Interviewer: The target is an ESAT-6-like protein: MDHGVLVVNFAALQQASADIQKALNNLESQLGQLERDAAPLVASWAGEAREAYEQRQTRWRSASQDLQAMLRDIKLAVDDSAADYLDTEKRNVNLFQ
The starting minibinder is: MARKELARLLAFYMRELQELSEEIAAALRSAARAARELRPSERIIETLERLIRRVARKLRDLRRFLEIMRRYLEEEEEEEEEE

Folding the sequences together gives this model.
Amino acid sequence: MDHGVLVVNFAALQQASADIQKALNNLESQLGQLERDAAPLVASWAGEAREAYEQRQTRWRSASQDLQAMLRDIKLAVDDSAADYLDTEKRNVNLFQ
Amino acid sequence: MARKELARLLAFYMRELQELSEEIAAALRSAARAARELRPSERIIETLERLIRRVARKLRDLRRFLEIMRRYLEEEEEEEEEE
């Protein structure tokens, strides 16, 4: 059994989850900043162009929320995978103690 | 004028979102490799891979929405300048 490879794989899973969460937080922050930067420009519009922008903005905000929910599900799956592996390791150690 | 400024904002944020999506994709691929090497449960590995594919599809959809809007604003601005 290769404990060094196992420790690296657990650390890689947890780091990947943290990196994904950080990147999605940055995405949400940048979309919020875009909305604030765009607001005075959009306010100067009339008619169909303003509504087309607002409609697309609503769609991508909804898609961003869906992406955050998928990240949460990925984090849960990663945590379940790590927990399953640790549980197996504890059982094997107990057999030889 | 405001349309041209908004198109520039969208192009900037398209670049930022592309970089973030590449970072997310790299992190997801690393997670998938590490999970496959541990192989604690086939069901968990299948779930993770399915979610990764859905994330990649959603990221492409987001980029498409921004690109379509950017082109719309640029085409509208060009038409106004020609008149």

Designer: All structures and outcomes here are a model's predictions, plausible but untested by experiment.

Interviewer: What does Y13→L + V55→L do to the binder?

Designer: It is predicted to weaken binding. Originally, Y13 lies against target Q30, Q33 and L34, and V55 against target L67, M70 and I74. The variant has no reliable placement, so neither mutation can be singled out. The starting design remains the incumbent.

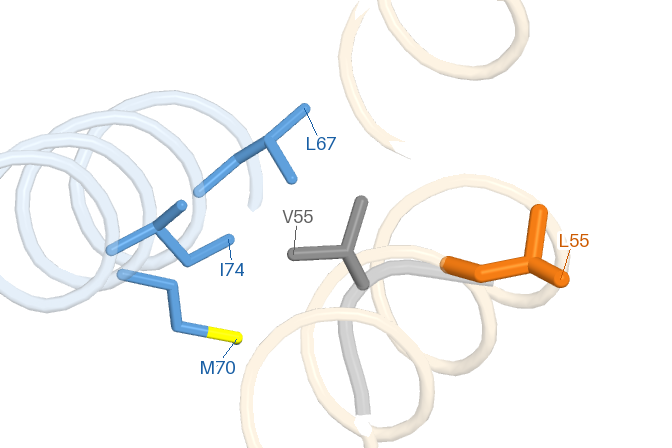
V55→L near target L67, M70 and I74, overlaid on the earlier pose, with the old side chain gray, the new one orange and target residues blue. The close-ups each come from a single predicted structure, whose polar contacts are dashed; the discussion ignores those that don't recur across predictions.

Interviewer: And L28→Q + E37→S?

Designer: That is a poorer predicted binder, and is dropped. L28 meets the target's hydrophobic I20 and I74, while E37 hydrogen-bonds to target N9. Polar glutamine may suit that greasy patch badly, and serine may fall short, but the variant's position is too uncertain to tell.

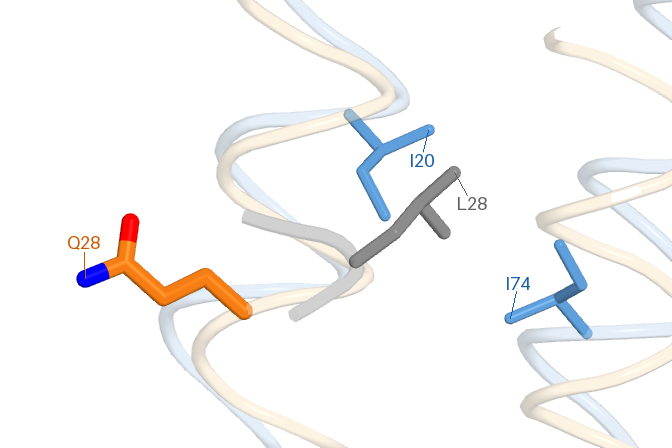
L28→Q near target I20 and I74, overlaid on the earlier pose.

Interviewer: How about L6→V + E16→D + S41→D?

Designer: Predicted binding weakens, so the incumbent stays. L6 nestles among target A38, L41, W45 and Y53, whereas E16 and S41 only graze target Q30 and D84. Valine might underfill the leucine's space, though again no trustworthy arrangement emerges.

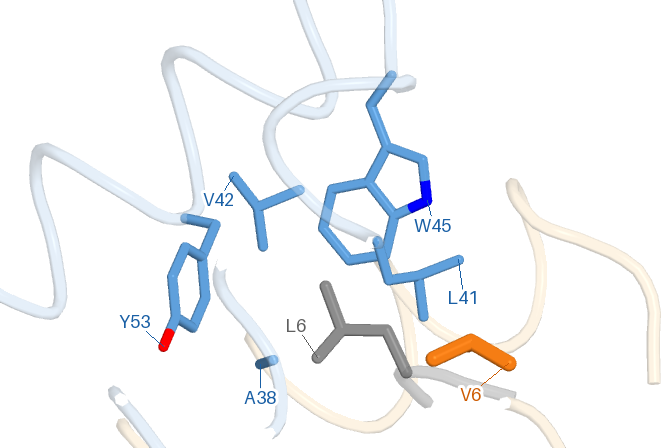
L6→V with target A38, L41, V42, W45 and Y53.

Interviewer: What about Y13→S + L38→Q?

Designer: This pair is a poorer predicted binder and is discarded. It removes the ring lying on target L34 and the leucine touching target N9 and Y85. Lost nonpolar surface could be responsible, but the model cannot place this variant with confidence.

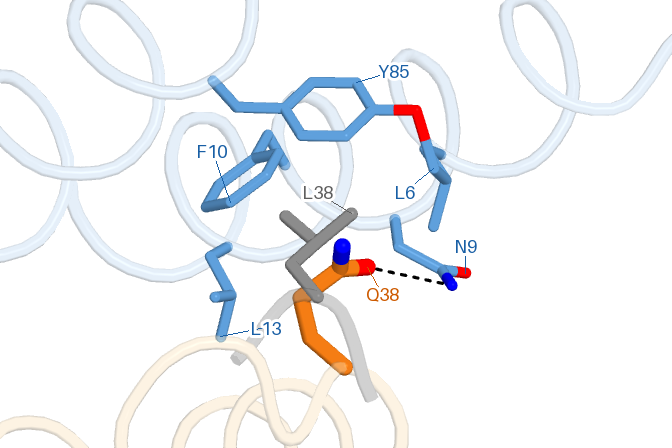
L38→Q with target L6, N9, F10, L13 and Y85.

Interviewer: Next is L17→F + I68→D + Y72→F.

Designer: These are predicted to strengthen binding, and give a new incumbent. The old side chains hardly reach the target. Now F17 rests on target L67, D68 forms a salt bridge with target R56, and F72 lies across target A49, A52, Y53 and R56. Added burial and charge pairing could both help, but their shares are unknown.

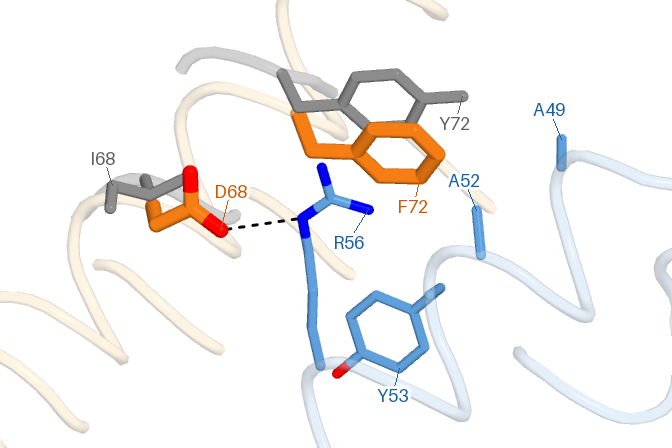
Y72→F and I68→D with target A49, A52, Y53 and R56.

Interviewer: On that background, E5→I + M14→Q + F65→N?

Designer: The result is a better predicted binder, and all three are kept. I5 touches target L41 as the glutamate did, perhaps a more fitting partner for leucine. Position 14 has no lasting contact either way. N65 largely gives up the ring's packing on target W60 and A63, and binder D68 loses its salt bridge, so the contacts explain the gain poorly.

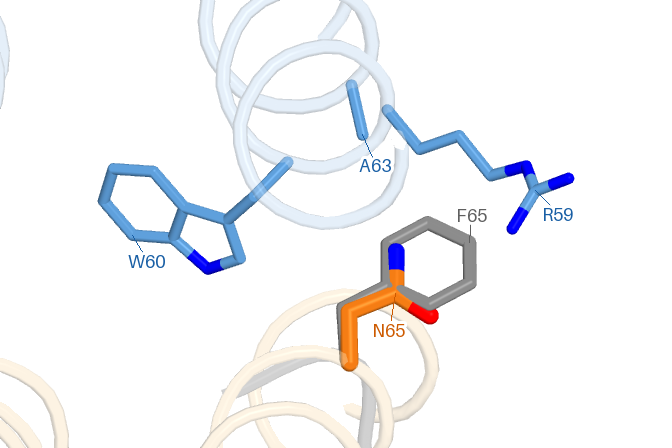
F65→N with target R59, W60 and A63.

Interviewer: What does L9→I do alone?

Designer: It is predicted to strengthen binding and joins the incumbent. Both side chains lean on target D37. Elsewhere, binder A34 gains contact with target N9, while binder E37 loses its hydrogen bond there. The credit belongs to this mutation, although the reason is unclear; isoleucine's earlier branching may subtly adjust the fit.

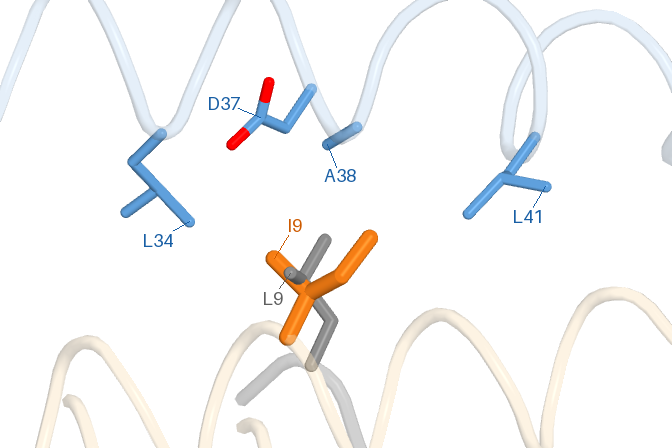
L9→I with target L34, D37, A38 and L41.

Interviewer: Then R3→F + Y13→R?

Designer: Together they make a better predicted binder, which takes over. F3 keeps the arginine's contact with target W45 and adds A49. Y13 was hydrogen-bonding to target D37 and the backbone of Q33. R13 gives up packing on target L34, but hydrogen-bonds to Q33 and forms a salt bridge with D37. Ring against ring and base against acid are both plausible contributors.

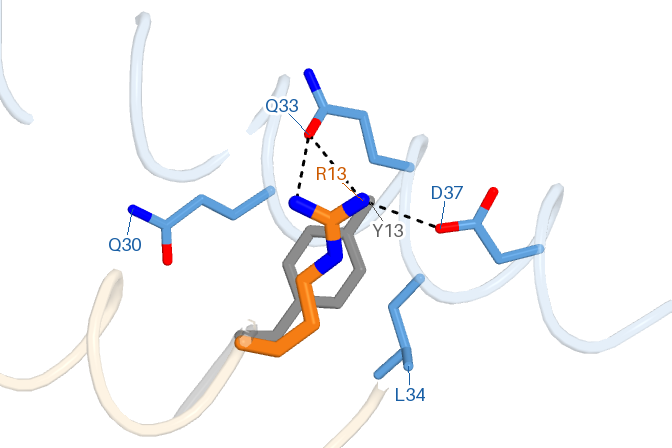
Y13→R with target Q30, Q33, L34 and D37.

Interviewer: What follows from R13→L + P40→T + L62→I?

Designer: A much poorer predicted binder, so none carries forward from this round. L13 trades the polar bonds for packing on target Q30 and L34. T40 loses the proline's contact with target D84. I62 retains target A63 and L67 but loses S64 and W60, including a backbone hydrogen bond. Binder F3 and L6 also shed contacts, suggesting a wider disturbance.

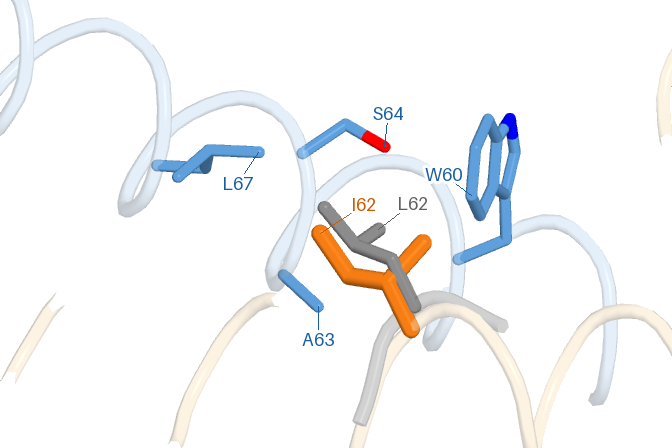
L62→I with target W60, A63, S64 and L67.

Interviewer: And L20→F + F72→N?

Designer: They are predicted to weaken binding sharply, and are set aside. F20 touches the same target residues as the leucine: A23, N26 and L27. N72 keeps target R56 but leaves A49, A52 and Y53. Losing the ring's broad coverage seems the likelier cause, though crowding at position 20 remains possible.

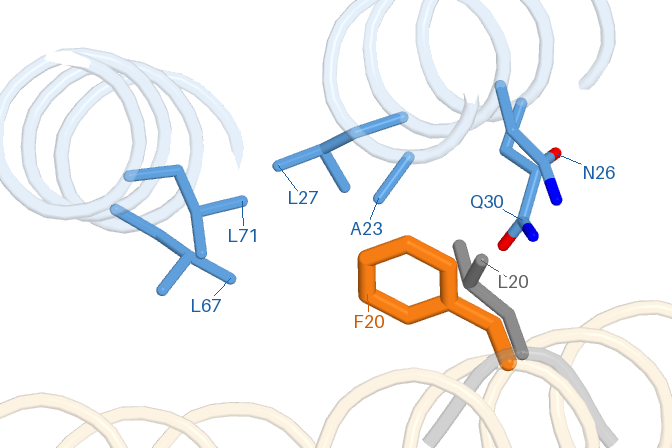
L20→F with target A23, N26, L27, Q30, L67 and L71.

Interviewer: How does F3→P + R39→K + L51→E fare?

Designer: Predicted binding is about unchanged, and the incumbent holds. P3 keeps target W45 but not A49, K39 loses a faint contact with target M1, and E51 keeps target I74 but not D73. Meanwhile, binder E76 reaches target A49. These positions may be tolerant, or the effects may cancel.

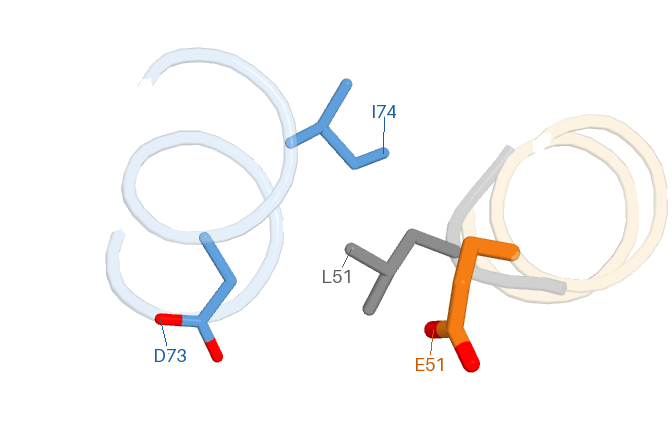
L51→E with target D73 and I74.

Interviewer: What about E16→N + L66→E?

Designer: That variant is a far poorer predicted binder and is rejected. N16 settles against target Q30, which the glutamate only brushed. E66 touches target W60 as the leucine did, even adding a hydrogen bond. However, binder M69 loses W60 and binder L10 loses target L34. Burying a charge in this nonpolar region probably costs more than the bond repays, though the pair is not separated.

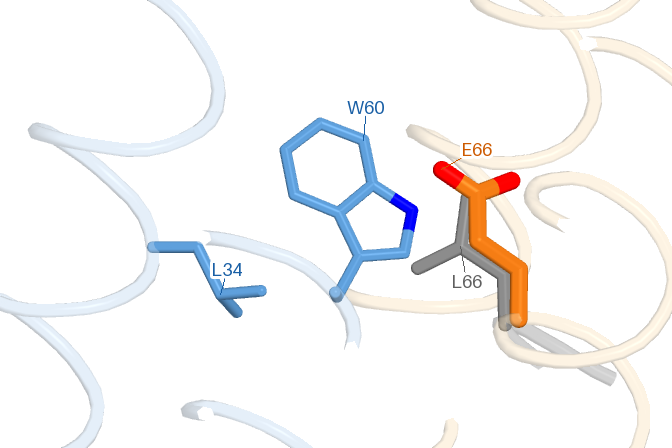
L66→E with target L34 and W60.

Interviewer: Next, L10→V + R13→N + N65→H.

Designer: It is a comparable predicted binder, so the incumbent remains. V10 loosens the leucine's hold on target L34. N13 loses the salt bridge but hydrogen-bonds to target Q30 and touches L34. H65 adds target R59 to the asparagine's contact with W60. The salt bridge therefore looks replaceable, at least in this combination.

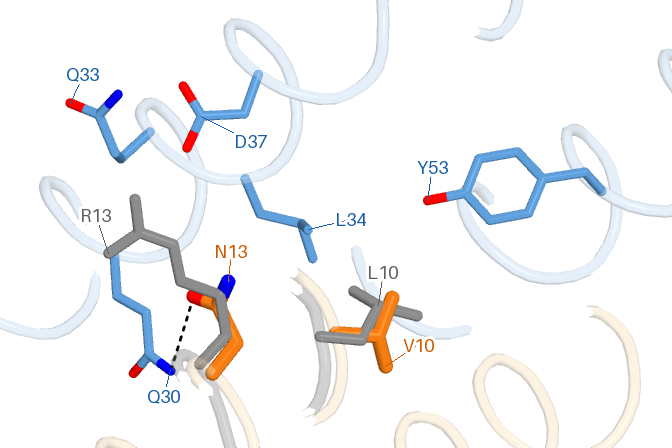
R13→N and L10→V with target Q30, Q33, L34, D37 and Y53.

Interviewer: And L48→I by itself?

Designer: It makes little difference to predicted binding and is not adopted. The leucine only skims target I74, A77 and V78. Isoleucine sits on A77, but binder V55 loses target I74, perhaps an even trade.

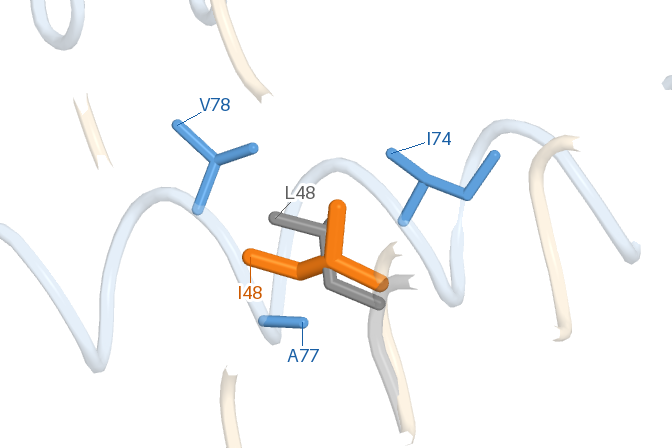
L48→I with target I74, A77 and V78.

Interviewer: What happens with S30→T + P40→T + R54→M?

Designer: The combination is predicted to strengthen binding and becomes the incumbent. T30 rests on target A12, which serine scarcely reached. T40 exchanges the proline's contact with target D84 for packing and a hydrogen bond at S81. M54 stays on target M70, plausibly a better match than charged arginine, and binder I44 gains target A77. P40→T also appeared in a much poorer predicted binder, so its value may depend on its companions.

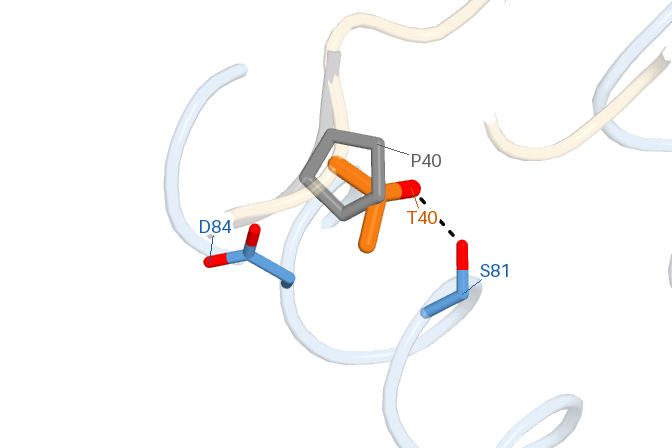
P40→T with target S81 and D84.

Interviewer: And A26→R?

Designer: Predicted binding is essentially the same, and alanine stays. Neither side chain makes sustained contact with the target, which probably explains the indifference, although binder I44 loses target A77.

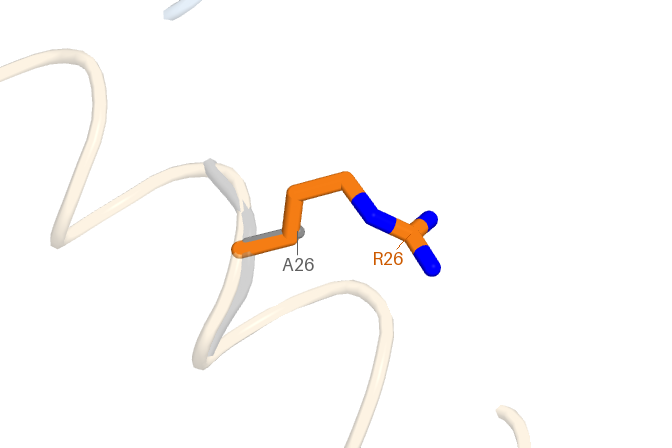
A26→R, with no target residue close enough to be drawn.

Interviewer: Which design comes out best overall?

Designer: The incumbent established by S30→T + P40→T + R54→M. It is a far better predicted binder than the start, with a confidently modelled interface: MAFKILARILAFRQREFQELSEEIAAALRTAARAARELRTSERIIETLERLIRMVARKLRDLRRNLEDMRRFLEEEEEEEEEE

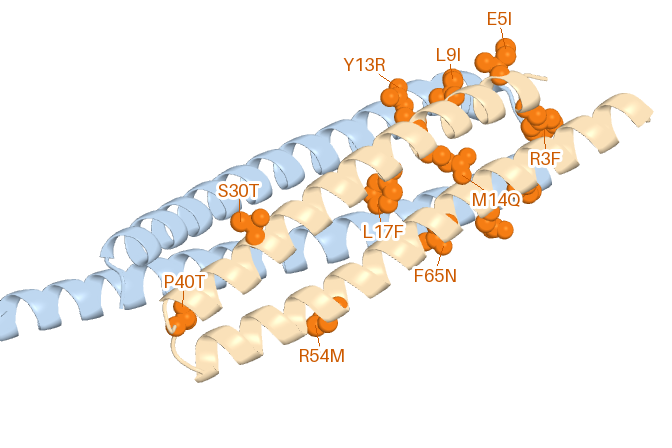
The whole final complex, with the target pale blue, the binder pale orange and side chains that differ from the start as orange spheres.

Interviewer: So what does this target want from a binder?

Designer: The predictions favor a long hydrophobic face spread over both binder helices. Binder F3, I5, L6 and F72 cover the target's L41, W45 and Y53 region. Binder F17, L62, L66 and M69 surround target W60. Further along, binder L28, M54 and V55 meet the target's I20, L67, M70 and I74 patch, and binder L38 rests on target F10 and Y85.

Polar side chains are favored beside polar partners: binder K58 with target D66, D68 with target R56 and R59, and T40 with target S81. Binder position 13 does well with arginine or asparagine, which hydrogen-bond to the target's Q30 to D37 stretch.

The predictions argue against a charge at binder position 66, small or polar replacements at 6, 28, 38 and 72, leucine or serine at 13, isoleucine at 62 and extra bulk at 20 or 55. Each of those warnings comes from combined mutations, so each is tentative.